Scientist: The target is the transcription antitermination protein NusB from Ferrovum, with this sequence: MKSARRLAREGVVQGLYSWQMTGDTMAHISQHILSQNHMARADMPLMKSYLQGIHDAIEELNVFVAPYLDRDLDSVSPIEKSILWLAAYELRHSLDTPFRVIINEAVEIAKSFGATDGHKYINGVIDKMALDVRPKEVKLIKG

The starting design is a 65-residue minibinder: SEEEVFERARRLLRELVEAGEERDETLSYVMSFYYKLMEEFRGPASDEELEAFARYVRSALDRSR

Co-folded model of the target and the binder:
Amino acid sequence: MKSARRLAREGVVQGLYSWQMTGDTMAHISQHILSQNHMARADMPLMKSYLQGIHDAIEELNVFVAPYLDRDLDSVSPIEKSILWLAAYELRHSLDTPFRVIINEAVEIAKSFGATDGHKYINGVIDKMALDVRPKEVKLIKG
Amino acid sequence: SEEEVFERARRLLRELVEAGEERDETLSYVMSFYYKLMEEFRGPASDEELEAFARYVRSALDRSR
């Protein structure tokens, strides 16, 4: 059984994907995602907060994420891009979430959305981002 | 034991506060220290355990102002 916070993160990724495809408002996207039966247990306040926060910070997040990629941001798949936006946002703004949790969640979500080897790419990019944003925390974990 | 993990993380929090470390850096560092120790002791802390510990840490940081 997926946790309420895992479901919320999956909803954020789905929502960011939908936003990329449709350009719809975050309010409409949130309403649609939360209407799905499997989302009934999701942490709704967390999902809504993350979606709005990421959307409002999208230019900042793009500038932050781009240096860690092996390709142009527009060449990254929409699902991978959505996961990277979520991870970058959490690293910078969710300071009570350990970086190991952020990376583990991103990898598991990448696997859930069926990206063949995308989870390895996601892992590598997030490791680099975490080292720059949370160097003391990364050093604690990695030695 | 789980009690020992909690007390070690609490001690680190106290030491960082007394040293005047920045609030946001203290929060993220202590949370990761707790998570690391729990992972080594019995496996990854649950979301509920992390949320409870985060509330404890924030409350302690608020009292230290």

How does it sit?

Colleague: Binder helix 2 lies across the target's Leu95 to Val101 stretch and a helix carrying Lys136, Glu137, Leu140 and Ile141. Binder helix 3 reaches target Ser3, Arg5, Asp96 and Pro98. These complexes are modelled, and every binding outcome is a prediction rather than a measurement.

Scientist: Binder Glu15, in helix 1, has no steady target contact. In the model, does E15R tighten or loosen the complex?

Colleague: It loosens it greatly. Arginine finds no steady partner either, so the contacts don't explain the loss.

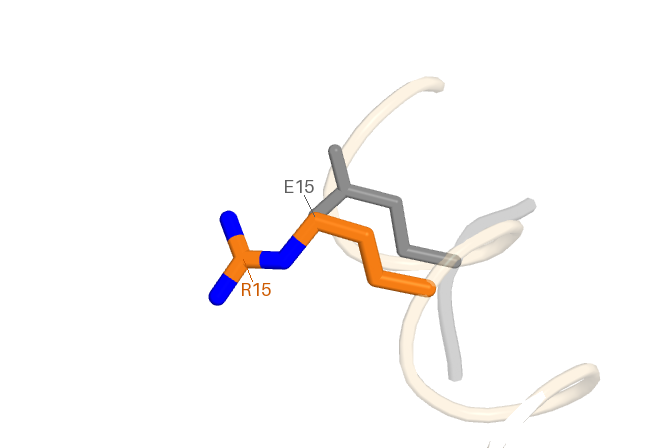
E15R, with the old side chain gray and the new one orange; target residues, blue in other close-ups, are too distant to appear. In every panel, a dashed line is a polar contact in that particular model; some don't hold up in repeat predictions, and the text doesn't count them.

Scientist: Binder Phe33, in helix 2, rests against target Leu140. Is F33W likely to harm binding?

Colleague: Yes, it is likely harmful. Tryptophan still meets Leu140 but gains no other partner, so its extra bulk may be awkward here.

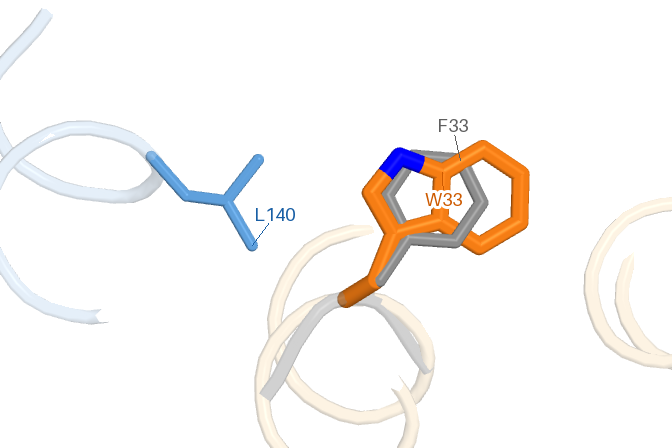
F33W beside target Leu140.

Scientist: Binder Tyr29, in helix 2, lies against target Lys136 and Leu140. True or false: Y29L would cost some binding.

Colleague: False; predicted binding rises greatly, and this variant becomes the parent for the next substitution. Leucine keeps both partners and adds target Glu137, although binder Glu25 loses its salt bridge to Lys136 and binder Phe33 eases away from Leu140. A nonaromatic, hydrophobic side chain may fit this helix better.

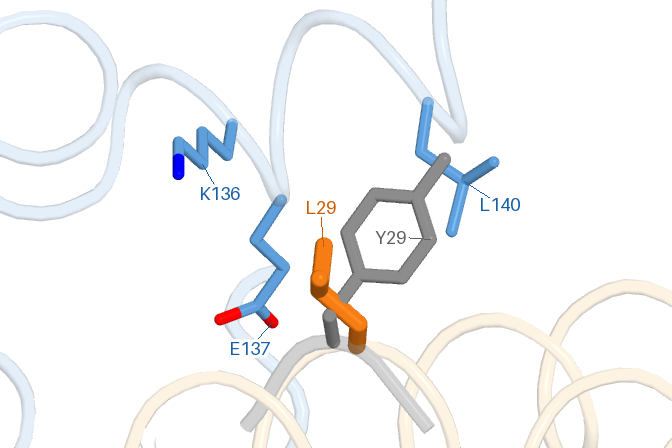
Y29L among target Lys136, Glu137 and Leu140.

Scientist: Binder Phe33 now only grazes target Leu140 and Ile141. Would F33Y be preferred over the parent?

Colleague: No, the parent is predicted to bind far better. The variant cannot be placed reliably on the target. As with tryptophan, enlarging the side chain may be the problem, perhaps compounded by the polar hydroxyl.

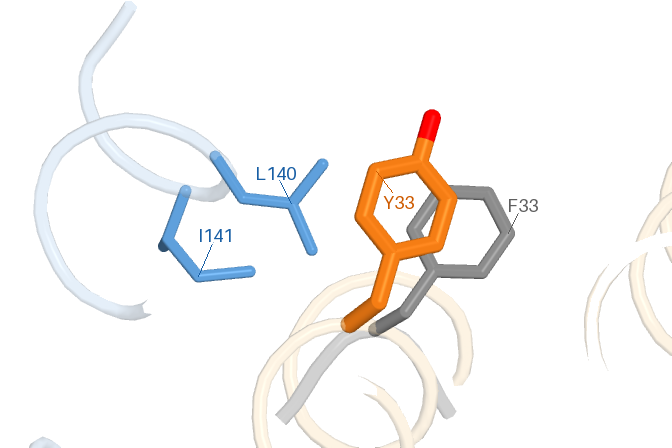
F33Y overlaid on the parent's pose, with target Leu140 and Ile141.

Scientist: Binder Tyr35, in helix 2, contacts target Pro98, Arg100 and Val101, while binder Leu50, in helix 3, meets Pro98. How does Y35M/L50M compare with the parent in affinity?

Colleague: It is predicted to fall far short. Both methionines keep those partners, and binder Phe33 regains target Leu140, but binder Glu51 stops packing against target Arg5. Flexible chains may replace the ring and branched leucine poorly, though neither substitution can be blamed alone.

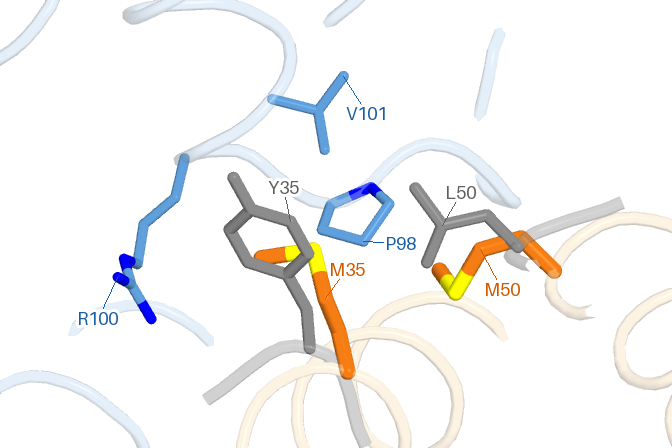
Y35M/L50M with target Pro98, Arg100 and Val101.

Scientist: Binder Leu29 sits against target Lys136, Glu137 and Leu140. Does L29H tighten or loosen the modelled complex?

Colleague: It loosens it sharply, leaving no dependable pose. A polar ring probably suits neither Leu140 nor the hydrocarbon stems of the charged residues.

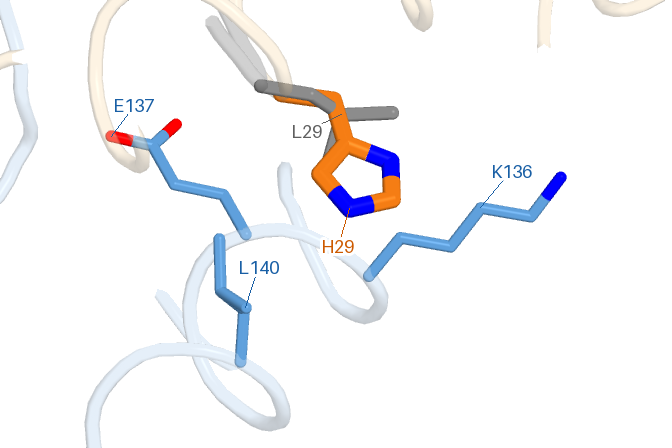
L29H with target Lys136, Glu137 and Leu140.

Scientist: Take that same leucine together with binder Glu51, in helix 3, which forms a salt bridge with target Arg5 but lies near the like-charged target Asp43. Is L29M/E51Q likely to be harmful?

Colleague: No, it is likely beneficial, and it becomes the parent. Methionine keeps leucine's partners, while binder Glu21 and Ser28 gain packing against target Lys136 and Glu137, respectively. Glutamine still touches Arg5, shedding both the salt bridge and the repulsion. Either adaptable packing or charge relief could account for the gain.

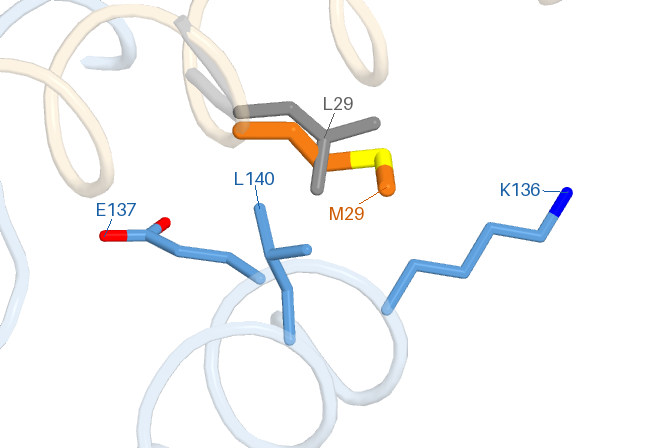
L29M with target Lys136, Glu137 and Leu140.

Scientist: Binder Phe33 still just brushes target Leu140 and Ile141. True or false: F33A would cost binding.

Colleague: False; predicted binding is about the same, and the parent stays. Alanine is similarly peripheral, and binder Lys36 gains a hydrogen bond to the backbone of target Ile141. The ring appears dispensable, even though enlarging it is costly.

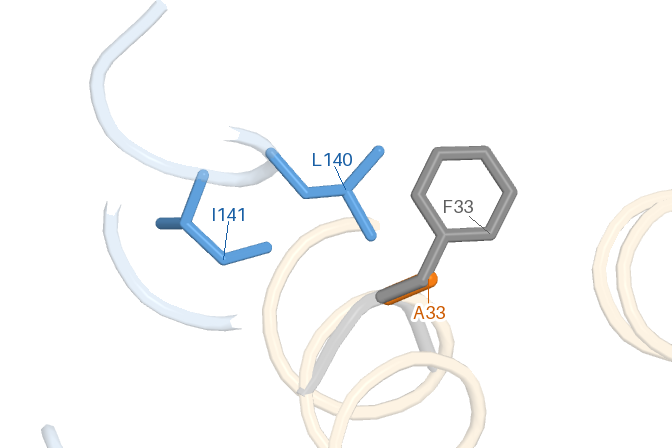
F33A near target Leu140 and Ile141.

Scientist: Binder Tyr35 covers target Pro98, Arg100 and Val101, and binder Glu39, a turn along, forms a salt bridge with Arg100. Would Y35R/E39Q be preferred?

Colleague: No, the parent is expected to bind far better. No trustworthy pose emerges. Putting a positive charge beside Arg100 while removing its acidic partner plausibly creates repulsion, and losing the ring may matter too.

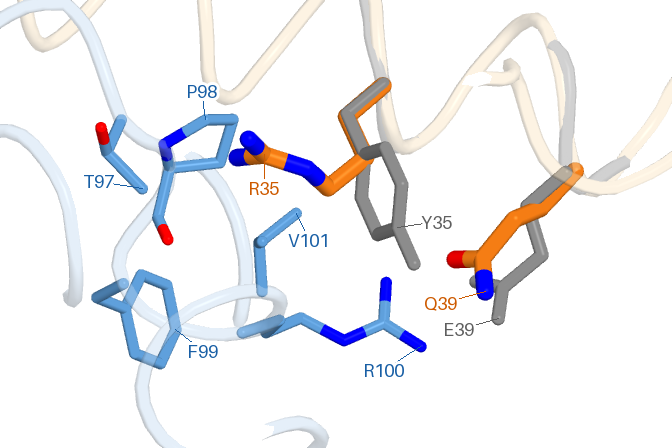
Y35R/E39Q overlaid on the parent's pose, with target Thr97, Pro98, Phe99, Arg100 and Val101.

Scientist: Binder Ser32, in helix 2, hydrogen-bonds to target Glu137 and nestles against it and Ile141. How does the affinity of S32W compare?

Colleague: It falls far below the parent's in the prediction, and the binder's placement is uncertain. Tryptophan removes the hydroxyl and probably overfills a tight space.

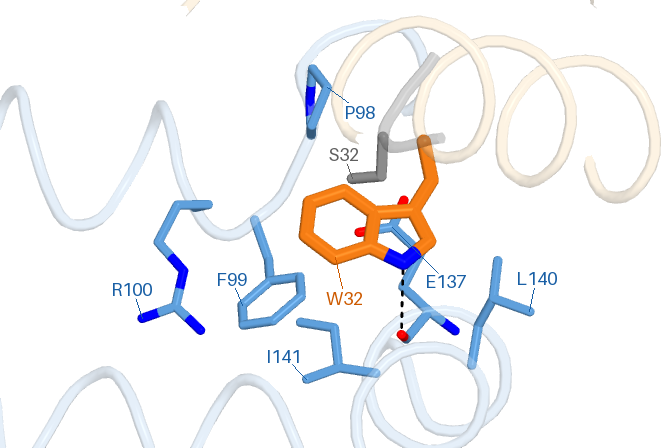
S32W with target Pro98, Phe99, Arg100, Glu137, Leu140 and Ile141.

Scientist: Binder Glu25, in helix 2, leans on target Lys136, and binder Leu50 now only skims target Pro98 and Val101. Does E25D/L50I tighten or loosen the complex?

Colleague: Neither; modelled binding is essentially unchanged, so the parent stays. Aspartate forms a salt bridge with Lys136, and isoleucine lightly touches target Asp96, Pro98 and Val101. These conservative changes seem tolerated, although their effects could cancel.

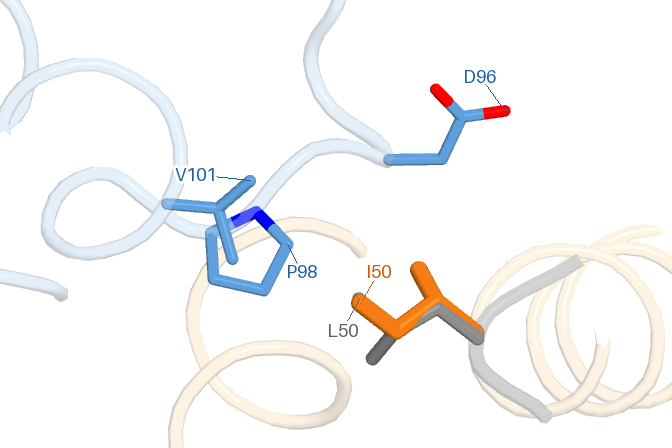
L50I near target Asp96, Pro98 and Val101.

Scientist: Binder Asp24, in helix 2, touches target Leu95, and binder Met29 contacts target Lys136, Glu137 and Leu140. Is D24M/M29T likely to harm binding?

Colleague: Yes, it is likely very harmful. The pose shifts, and neither new residue holds a steady contact. Binder Ser28 loses target Glu137, and binder Tyr35 loses target Arg100. Threonine may be too short to replace methionine, but its effect isn't isolated.

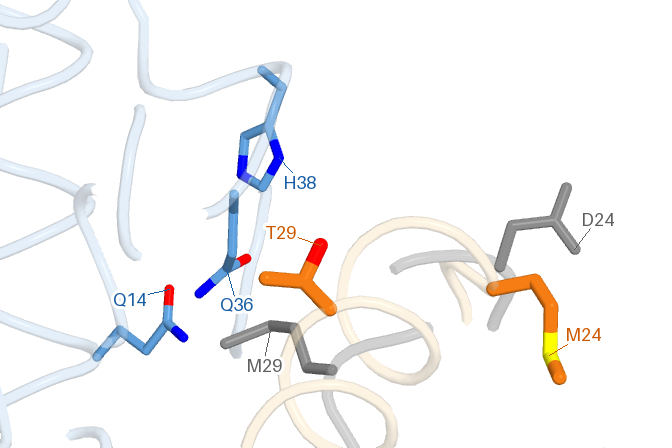
D24M/M29T with the parent overlaid on the new pose, showing target Gln14, Gln36 and His38.

Scientist: Binder Met29 and Ser32 both meet target Glu137, the serine through a hydrogen bond. True or false: M29L/S32T would cost binding.

Colleague: True, much predicted binding is lost. Threonine keeps serine's contacts, but leucine misses target Leu140, which binder Phe33 picks up, and binder Glu21 loses packing against target Lys136. Since leucine serves well in an earlier parent, crowding by threonine's extra methyl is plausible, though unproven.

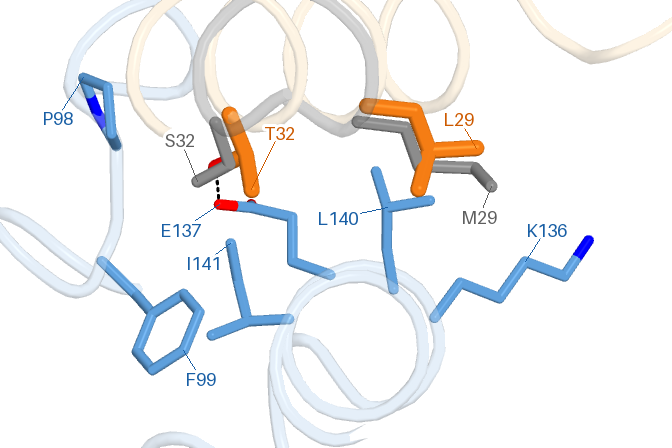
M29L/S32T with target Pro98, Phe99, Lys136, Glu137, Leu140 and Ile141.

Scientist: Binder Leu27, in helix 2, rests on target Leu95 and Asp96, while binder Met29 lies along the target's Lys136 helix. Would L27N/M29Q be preferred?

Colleague: No, computed binding strongly favors the parent. The variant has no reliable pose. Both substitutions put polar amides in place of hydrophobic side chains, possibly weakening both patches.

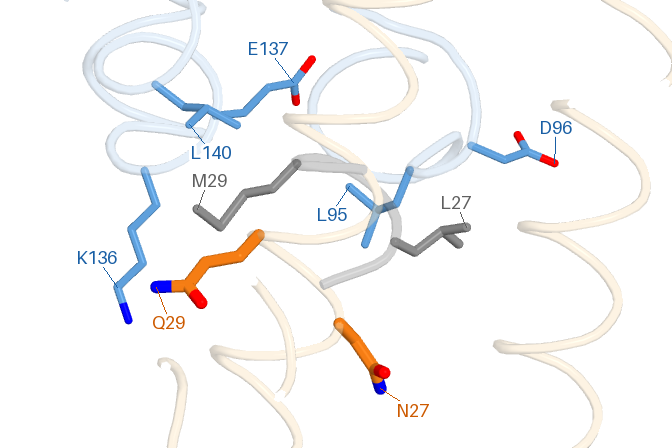
L27N/M29Q overlaid on the parent's pose, with target Leu95, Asp96, Lys136, Glu137 and Leu140.

Scientist: Besides sharing target Glu137, binder Met29 touches target Lys136 and Leu140, and binder Ser32 touches target Ile141. How does M29D/S32I compare in affinity?

Colleague: It is predicted to fall far short of the parent, with no convincing placement. Aspartate may repel Glu137, while isoleucine adds bulk and cannot supply serine's hydrogen bond.

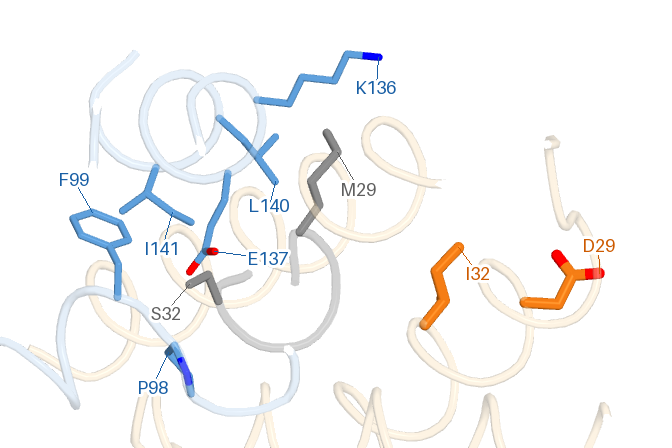
M29D/S32I overlaid on the parent's pose, with target Pro98, Phe99, Lys136, Glu137, Leu140 and Ile141.

Scientist: Binder Glu21, in a loop, makes a salt bridge with target Lys136, and binder Phe33 grazes target Leu140 and Ile141. Does E21D/F33Y tighten or loosen the modelled complex?

Colleague: It loosens it greatly. Aspartate holds no steady contact, and tyrosine remains marginal. Binder Asp24, Ser28 and Tyr35 lose packing against target Leu95, Glu137 and Arg100, respectively. Aspartate's shorter reach may contribute, but F33Y alone is very damaging in an earlier parent and could suffice.

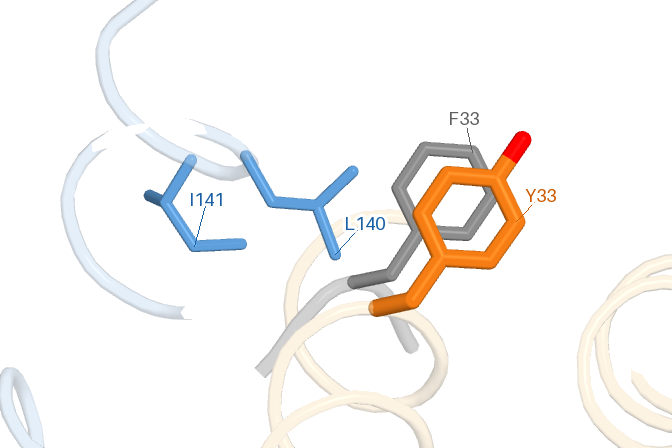
F33Y near target Leu140 and Ile141.

Scientist: Binder Leu27 contacts target Leu95 and Asp96. Is L27N alone likely to be harmful?

Colleague: Yes, it is likely very harmful, and the model settles on no clear pose. This happens with binder Met29 intact, suggesting that leucine's hydrophobic packing matters in its own right. Asparagine may also destabilize the helix.

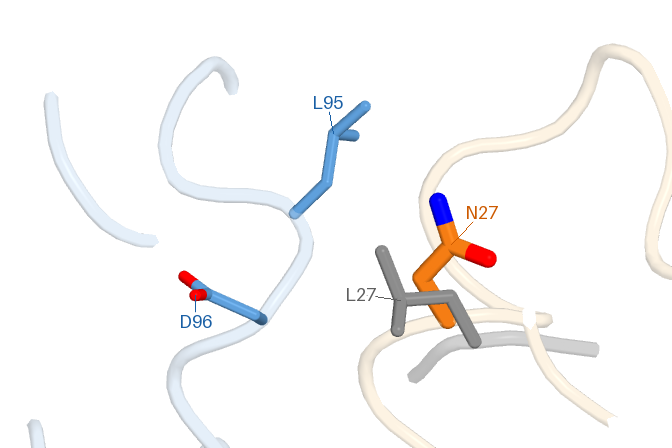
L27N beside target Leu95 and Asp96.

Scientist: Which design is best overall?

Colleague: The one carrying Y29M/E51Q relative to the start. It is predicted to bind far better than the starting design, with a confidently modelled interface. Its sequence is: SEEEVFERARRLLRELVEAGEERDETLSMVMSFYYKLMEEFRGPASDEELQAFARYVRSALDRSR

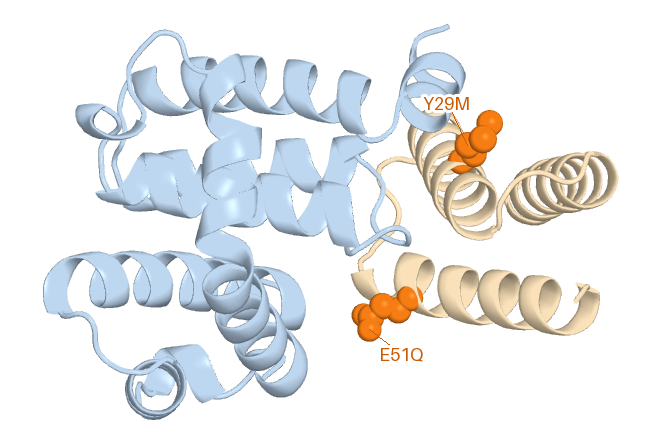
The final complex, with the target pale blue, the binder pale orange and the Y29M/E51Q side chains as orange spheres.

Scientist: What does this target want from a binder?

Colleague: The predictions favor a helix spanning both target patches, anchored by binder positions 27, 29, 32 and 35. They favor leucine at 27 against target Leu95, methionine or leucine at 29 against the target's Lys136 helix, and a small serine at 32 bonding to target Glu137. Tyrosine at 35 appears to suit target Pro98, Arg100 and Val101, though that evidence comes only from paired substitutions.

Around this core, the favored design pairs binder Glu21, Glu39 and Arg58 with target Lys136, Arg100 and Asp96, respectively, and has neutral glutamine at 51. On the binder, the predictions argue against asparagine at 27, polar or aromatic residues at 29, added bulk at 32, and tyrosine or tryptophan at 33, where alanine is enough.